Interviewer: The target is an RES domain-containing protein from Hyphomicrobiales: MPFFHATFRKHLNSIRRHGLGADGHGTNWPGCAAGVYLAAHPAICVSVMLEHYLAYGDPSSVPSEHLDEICVIVVDDSRVRSDRLLADPQTSRSDSFVYSGVIDISGLPVLGVEEALAV

The starting binder is a nanobody: DVQLVESGGGLVQPGGSLRLSCAASESGFFKKLAAWYRQGPGEQRELVAVIDILDVTAYADSVKGRFTISRDNAKNMVYLLMSNLRPEDTAVYYCNRAAGEPWGQGTQVTVSS

Folding the sequences together gives this model.
């Protein structure tokens, strides 16, 4: 069963070079756990990203006109250790997680938002 | 092509309430995700509220506690109940499921003293 991660397309090159989660930077909002946000459904990772955008915004990374540049990385479950998944503290959903670790996304599919929502 | 039709806007005094409605021409369009956006004069379109497949909701800080997003999947409708309206809520309001095409005409909300 794959996992899904929503991000902006402008971050893909950095994520491919360093691994998903390697940045370890201040995109974690105050009070949020450090880690990689993963969802069991593509629509949920998009929703989680929108929730974070609503709560905190990221003026250093994403101007508001780039919301249509959201993309979804399809993370094969072989790249994810289940003992590193924790429930997402920012939501009550059971299908959203925070992953402790760095994920190599080499060769993984990247979907546009409309493709992700069609699944 | 999906058609999105927003309605329910109007002129209202500060502190007033409005209920916006949105219909999509494609069945199931809002089933997994629905959102409201707004665009004020001279501003970029901004996300206001979202509701996901599990009915979990989130709101922009500027509207939290005053606006409520809801959905009726049987009617393929999404709603925005706006309470305690302020002049800064003046905008054209749009429904969508994410930030991409298509966009409807929107519905104008004007909050004027």
């Amino acid at each position: 069963m794959p996992f899904f991660h929503a991000t902006f397309r402008k971050h893909l090159n950095s994520i491919r070079r360093h691994g998903l989660g390697a940045d370890g930077h201040g995109t974690n909002w105050p009070g949020c756990a450090a880690g990689v946000y993963l969802a069991a459904h593509p629509a949920i990772c998009v929703s989680v990203m929108l929730e974070h955008y609503l709560a905190y915004g990221d003026p250093s990374s994403v101007p508001s006109e780039h919301l249509d540049e959201i993309c979804v990385i399809v993370v094969d479950d072989s790249r994810v250790r289940s003992d590193r998944l924790l429930a997402d503290p920012q939501t009550s959903r059971s299908d959203s997680f925070v992953y402790s670790g760095v994920i190599d996304i080499s060769g993984l599919p990247v979907l546009g938002v409309e493709e992700a929502l069609a699944v | 092509d999906v058609q999105l039709v927003e309605s329910g806007g109007g002129l209202v005094q500060p502190g007033g309430s409005l209920r916006l409605s949105c219909a999509a021409s494609e069945s199931g369009f809002f089933k997994k995700l629905a959102a409201w956006y707004r665009q004020g004069p001279g501003e970029q379109r901004e996300l206001v509220a979202v509701i996901d497949i599990l009915d979990v909701t989130a709101y922009a800080d500027s509207v939290k506690g005053r606006f409520t997003i809801s959905r009726d999947n049987a009617k393929n409708m999404v709603y925005l109940l706006m309470s305690n309206l302020r002049p800064e809520d003046t905008a054209v309001y749009y429904c969508n499921r994410a930030a991409g095409e298509p966009w409807g005409q929107g519905t104008q909300v004007t909050v004027s003293s």

Where do they meet?

Designer: On a largely helical surface. Target L50, L67 and L117 offer hydrophobic packing, with charged E51, R93 and E114 also at the site. Numbering is sequential along each chain, not by an antibody scheme. Every structure and binding outcome here is computed, not measured. Each mutant is compared with the parent sequence, the best design so far.

Interviewer: Are the binder edits L54→P and Y59→A together expected to increase affinity?

Designer: No, a decrease is expected. In CDR2, L54 packs against target I44 and R93, while Y59 only grazes target L54. The mutant has no reliable pose. Proline may distort the loop, but either edit could be responsible.

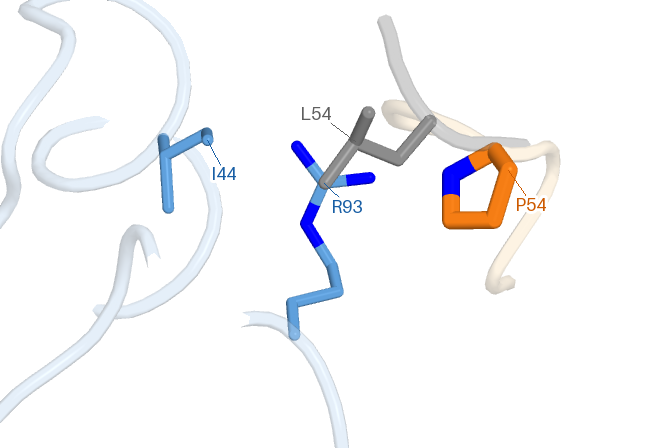
L54→P beside target I44 and R93, with the old side chain gray, the new orange and the target blue. Throughout, dashed lines are the polar contacts of just the one model drawn; some don't hold up in repeat predictions, and the text doesn't count them.

Interviewer: Would you keep or drop L33→R in CDR1?

Designer: Drop it; predicted binding suffers badly. L33 rests against target S47 and L117, and with arginine the complex becomes uncertain. A charge probably fits poorly in this largely nonpolar spot.

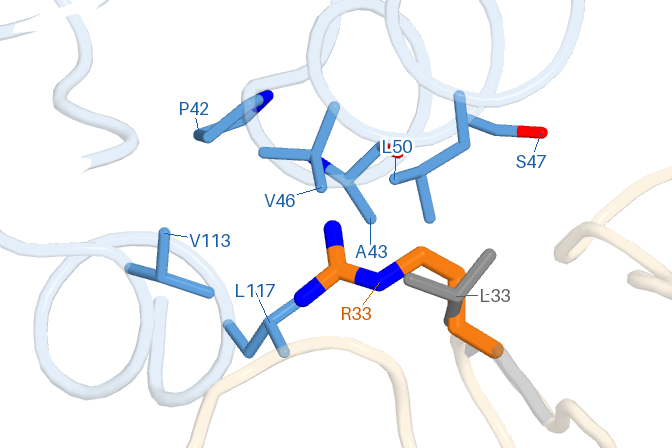
L33→R near target S47, L50 and L117.

Interviewer: Does D52→E with L54→W compromise recognition?

Designer: Yes, severely, in the prediction. Binder D52 forms a salt bridge with target R93, which binder L54 also touches. Both replacements are larger and may crowd that area, though no dependable pose shows how.

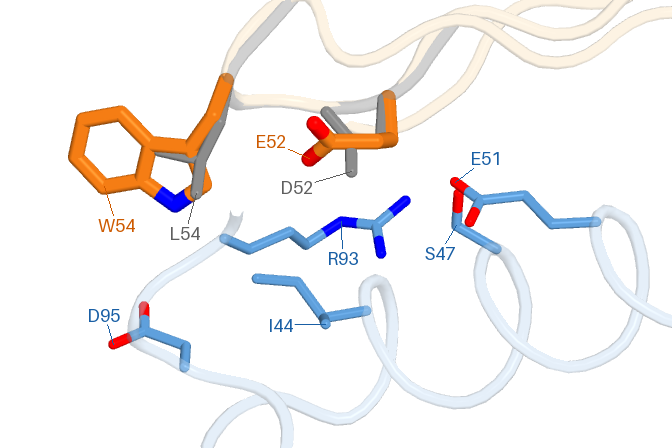
D52→E and L54→W near target I44, S47 and R93.

Interviewer: Describe the change in predicted affinity from V50→M with Y59→L.

Designer: It rises sharply, and this becomes the parent sequence. V50 in CDR2 hardly reaches the target, whereas the longer methionine packs against target E51. Position 59 still only brushes target L54. Binder L47 gains a backbone hydrogen bond to target S64, and binder D52 loses an unfavorable approach to target E51, though binder L33 leaves target S47. Better filling is plausible, but neither edit alone can take the credit.

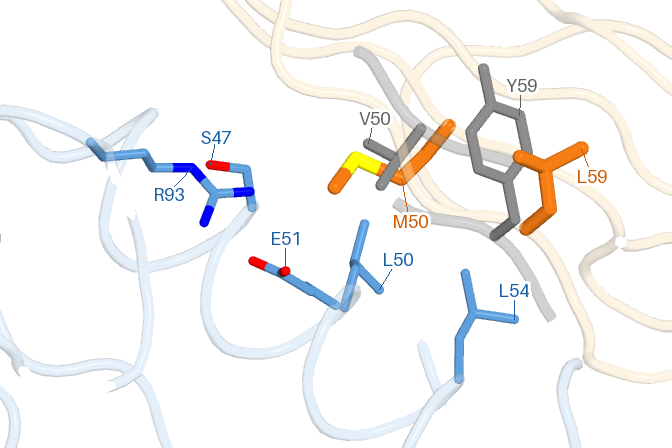
V50→M and Y59→L near target L50, E51 and L54.

Interviewer: Should D52→S with L54→P increase affinity?

Designer: No, a large decrease is expected. Binder D52 now hydrogen-bonds to target S47 as well as pairing with target R93. Serine lacks the charge, and proline replaces a leucine touching that arginine. The pose is uncertain, and the two effects can't be separated.

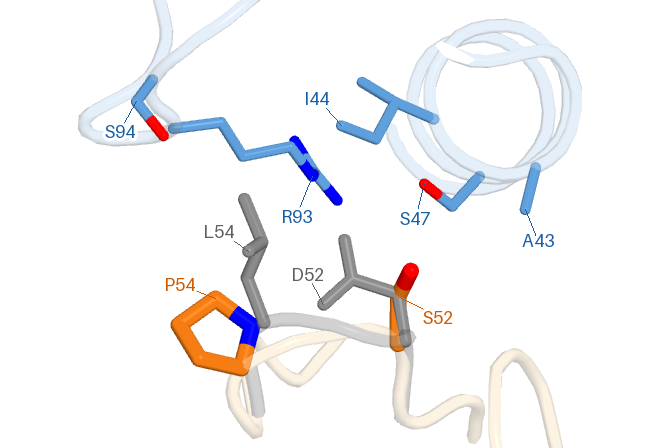
D52→S and L54→P near target S47 and R93.

Interviewer: Keep or drop K32→Y in CDR1?

Designer: Drop it; modelled binding is much weaker. Lysine hydrogen-bonds to the backbone of target L117, A118 and V119. Tyrosine packs against target H41, A43 and V119 but makes none of those bonds, and framework contacts with target S64 and E65 go too. Packing apparently can't replace the lysine's amino group.

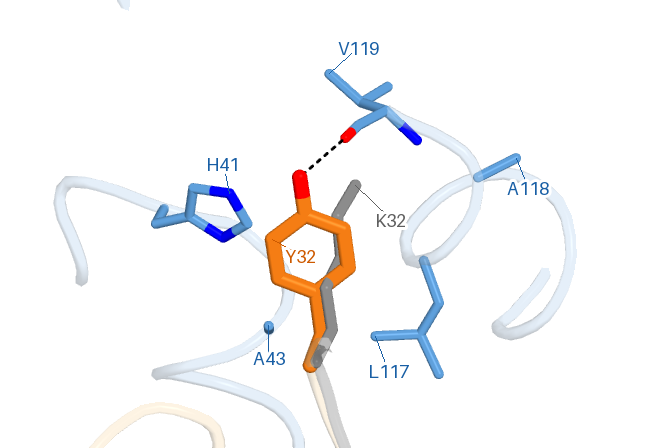
K32→Y among target H41, A43 and L117 to V119.

Interviewer: Does R97→N in CDR3 compromise recognition?

Designer: Yes, heavily, as modelled. Arginine pairs with target E114 and lies against target L117. Short, neutral asparagine gives no credible pose; lost reach, lost charge or both could matter.

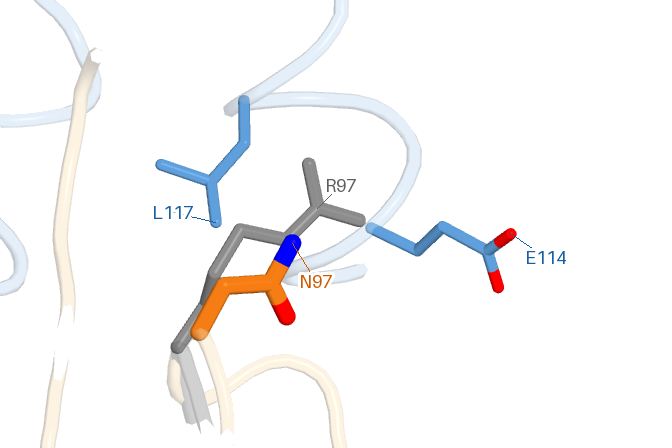
R97→N beside target E114 and L117.

Interviewer: What happens to predicted affinity with A98→K?

Designer: It falls steeply. This CDR3 alanine touches target V113, and a long, charged side chain may not fit there. The mutant's placement is too uncertain to confirm that.

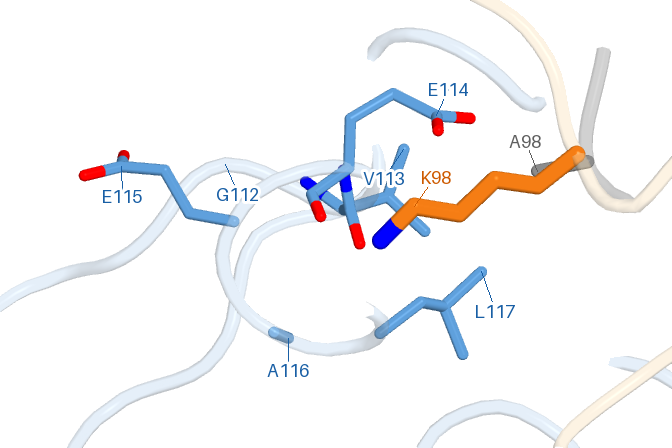
A98→K near target V113, E114 and L117.

Interviewer: Is D52→T with A99→D expected to increase affinity?

Designer: No, it is expected to drop greatly, with no settled pose. Threonine cannot form the salt bridge to target R93. A99 in CDR3 lies against target L67 and D68, where an aspartate could meet repulsion. Either may contribute.

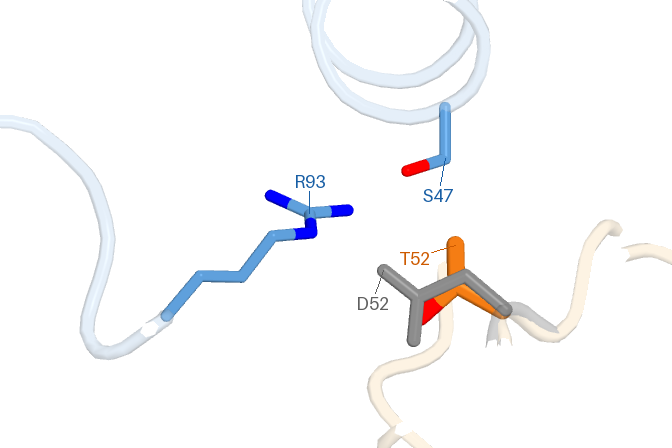
D52→T beside target S47 and R93.

Interviewer: Would you keep L54→I?

Designer: Drop it; predicted binding suffers greatly. Isoleucine still touches target R93, but binder L33 loses target L50, and binder L47 loses target S64 and L67. Branching nearer the backbone may shift how the nanobody sits; the local contact doesn't explain so large a loss.

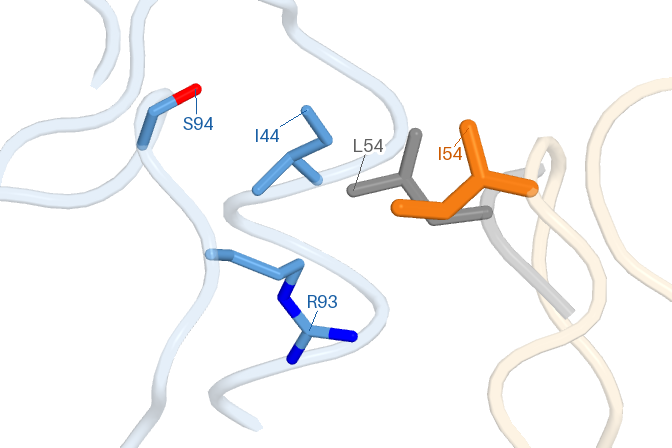
L54→I near target I44, R93 and S94.

Interviewer: Is recognition compromised by D52→Y?

Designer: Yes, it is predicted to be far poorer, and the docking is unresolved. A bulky, neutral ring replaces the small acid linking target S47 and R93. This edit stands alone, so it is the clearest sign that aspartate suits the position.

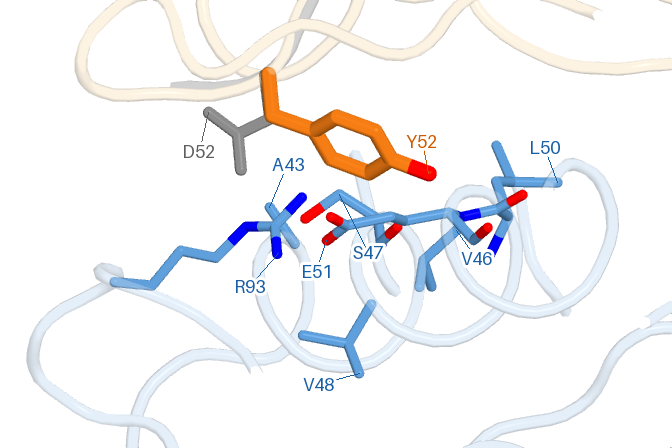
D52→Y near target S47, E51 and R93.

Interviewer: How does predicted affinity respond to A58→Y with G100→H?

Designer: It falls a long way. A58 in CDR2 sits against target E51, and G100 in CDR3 skims target D68. Both edits add rings where space may be short, but without a trustworthy pose I can't single out either.

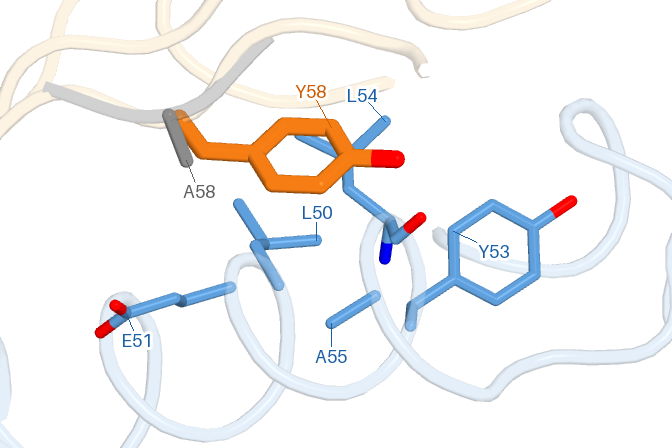
A58→Y near target E51, Y53 and L54.

Interviewer: Do you expect M50→V with A99→P to increase affinity?

Designer: No, I expect a large decrease. Restoring valine removes the methionine that reaches target E51, while proline constrains the loop beside target L67 and D68. No clear pose emerges, and the pairing prevents this from isolating methionine's value.

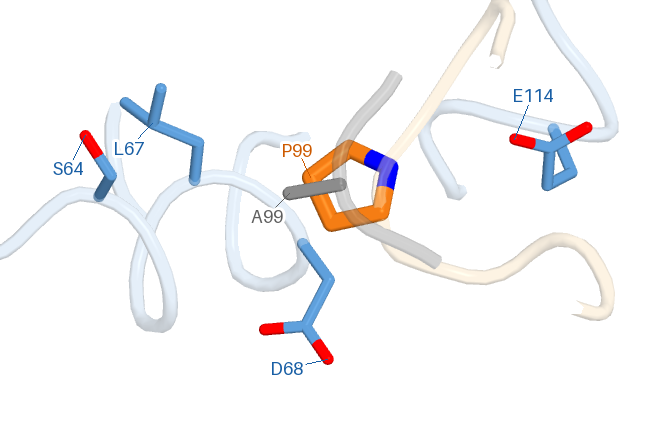
A99→P near target S64, L67 and D68.

Interviewer: Keep or drop M50→Y with A98→H?

Designer: Drop it; computed binding is far worse. Rigid rings replace a flexible methionine against target E51 and a small alanine against target V113. Crowding at either is possible, but the modelled arrangement is unreliable.

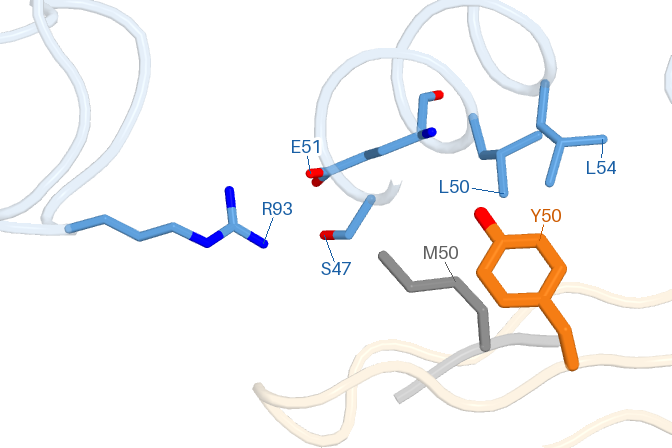
M50→Y near target S47, L50 and E51.

Interviewer: Does K32→Q with I53→Q compromise recognition?

Designer: Yes, markedly, according to the prediction, which finds no firm pose. Glutamine is shorter than lysine and neutral, so it may miss the backbone of target L117 to V119. I53 in CDR2 has only glancing contact with target H41 and I44, but its edit could matter too.

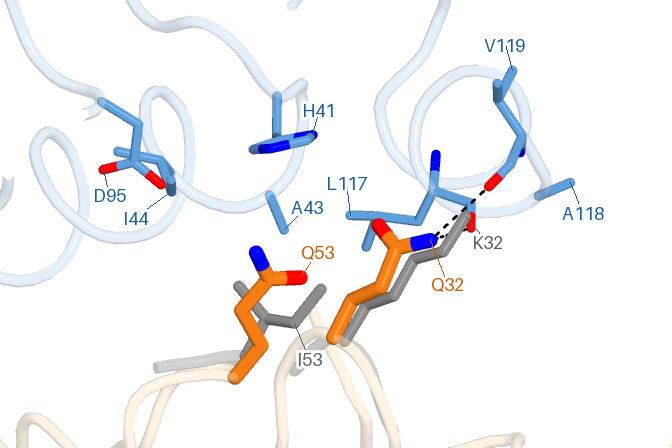
K32→Q and I53→Q near target H41, I44 and L117 to V119.

Interviewer: Describe the change in predicted affinity from K32→M.

Designer: It falls sharply, leaving the pose in doubt. Methionine resembles lysine's stem but lacks its charged tip. As with tyrosine, this suggests the hydrogen bonds to the target's chain end matter.

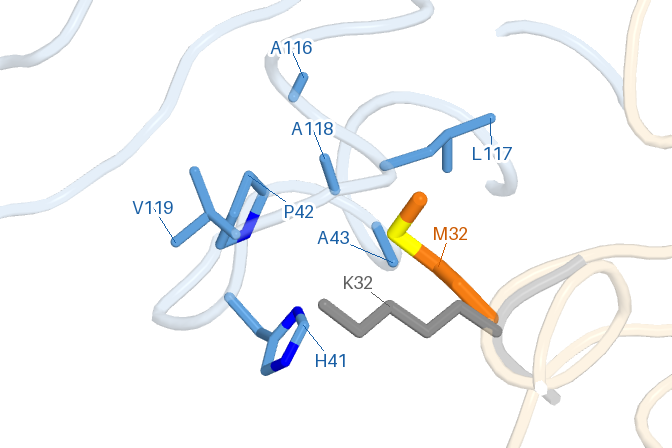
K32→M near target A43 and L117 to V119.

Interviewer: Is V56→L in CDR2 expected to increase affinity?

Designer: No, a decrease is expected. Both side chains pack against target R93. Binder R45 even gains a backbone hydrogen bond to target S64, and binder M50 reaches target L50, so the contacts don't explain the decline.

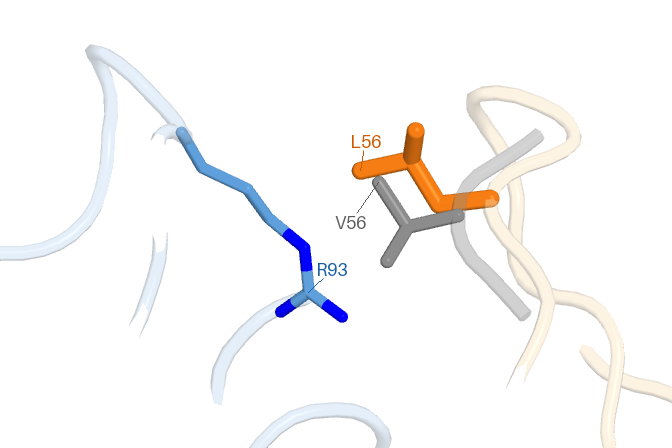
V56→L beside target R93.

Interviewer: Would you keep or drop A98→V?

Designer: Keep it; predicted binding improves. Valine retains target V113 and adds target L67, suggesting that a compact hydrophobic group fills space where lysine was unsuitable. Binder A99 gains contact with target E65. Binder R97 loses its salt bridge to target E114, so that pairing appears dispensable here.

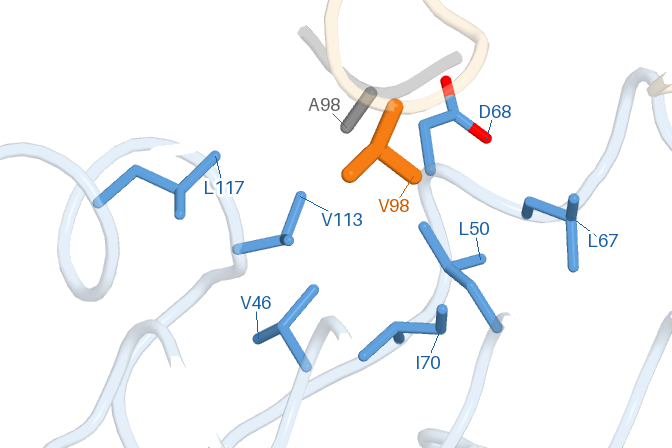
A98→V among target L67, V113 and L117.

Interviewer: Which design comes out best overall?

Designer: The one carrying V50→M, Y59→L and A98→V, with a confidently modelled interface and far better predicted binding than the start: DVQLVESGGGLVQPGGSLRLSCAASESGFFKKLAAWYRQGPGEQRELVAMIDILDVTALADSVKGRFTISRDNAKNMVYLLMSNLRPEDTAVYYCNRVAGEPWGQGTQVTVSS

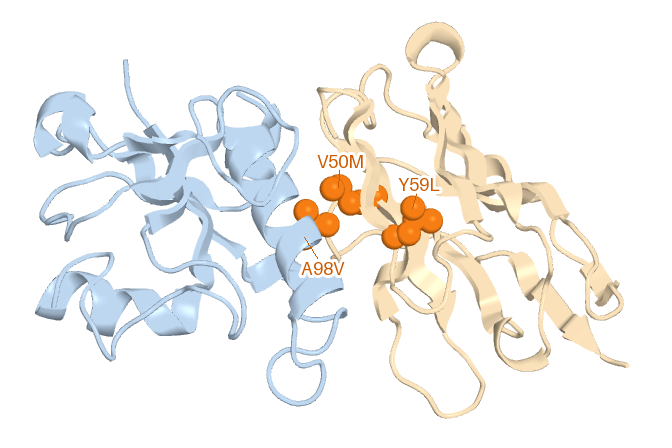
The final complex, target pale blue and binder pale orange, with side chains changed from the start as orange spheres.

Interviewer: What does this target want from a binder?

Designer: The predictions favor two polar anchors on the binder: lysine at 32 for the backbone of target L117 to V119, and aspartate at 52 for target S47 and R93. They also favor leucine at 54 and valine at 56 against target R93, and long arginine at 97 against target L117.

The target's hydrophobic surface is covered by binder L33 on target L50 and L117, framework L47 on target L50, L54 and L67, and binder V98 on target L67 and V113. Methionine at binder 50 is favored together with leucine at 59, and small residues remain at 58, 99 and 100.

They argue against removing either anchor or putting positive charge at binder 33 or 98. Every mutant adding proline or an aromatic ring is also predicted to be worse, though many carry a second edit. Even conservative swaps at binder 54 and 56 lower predicted binding, so shape appears to matter as well as chemistry.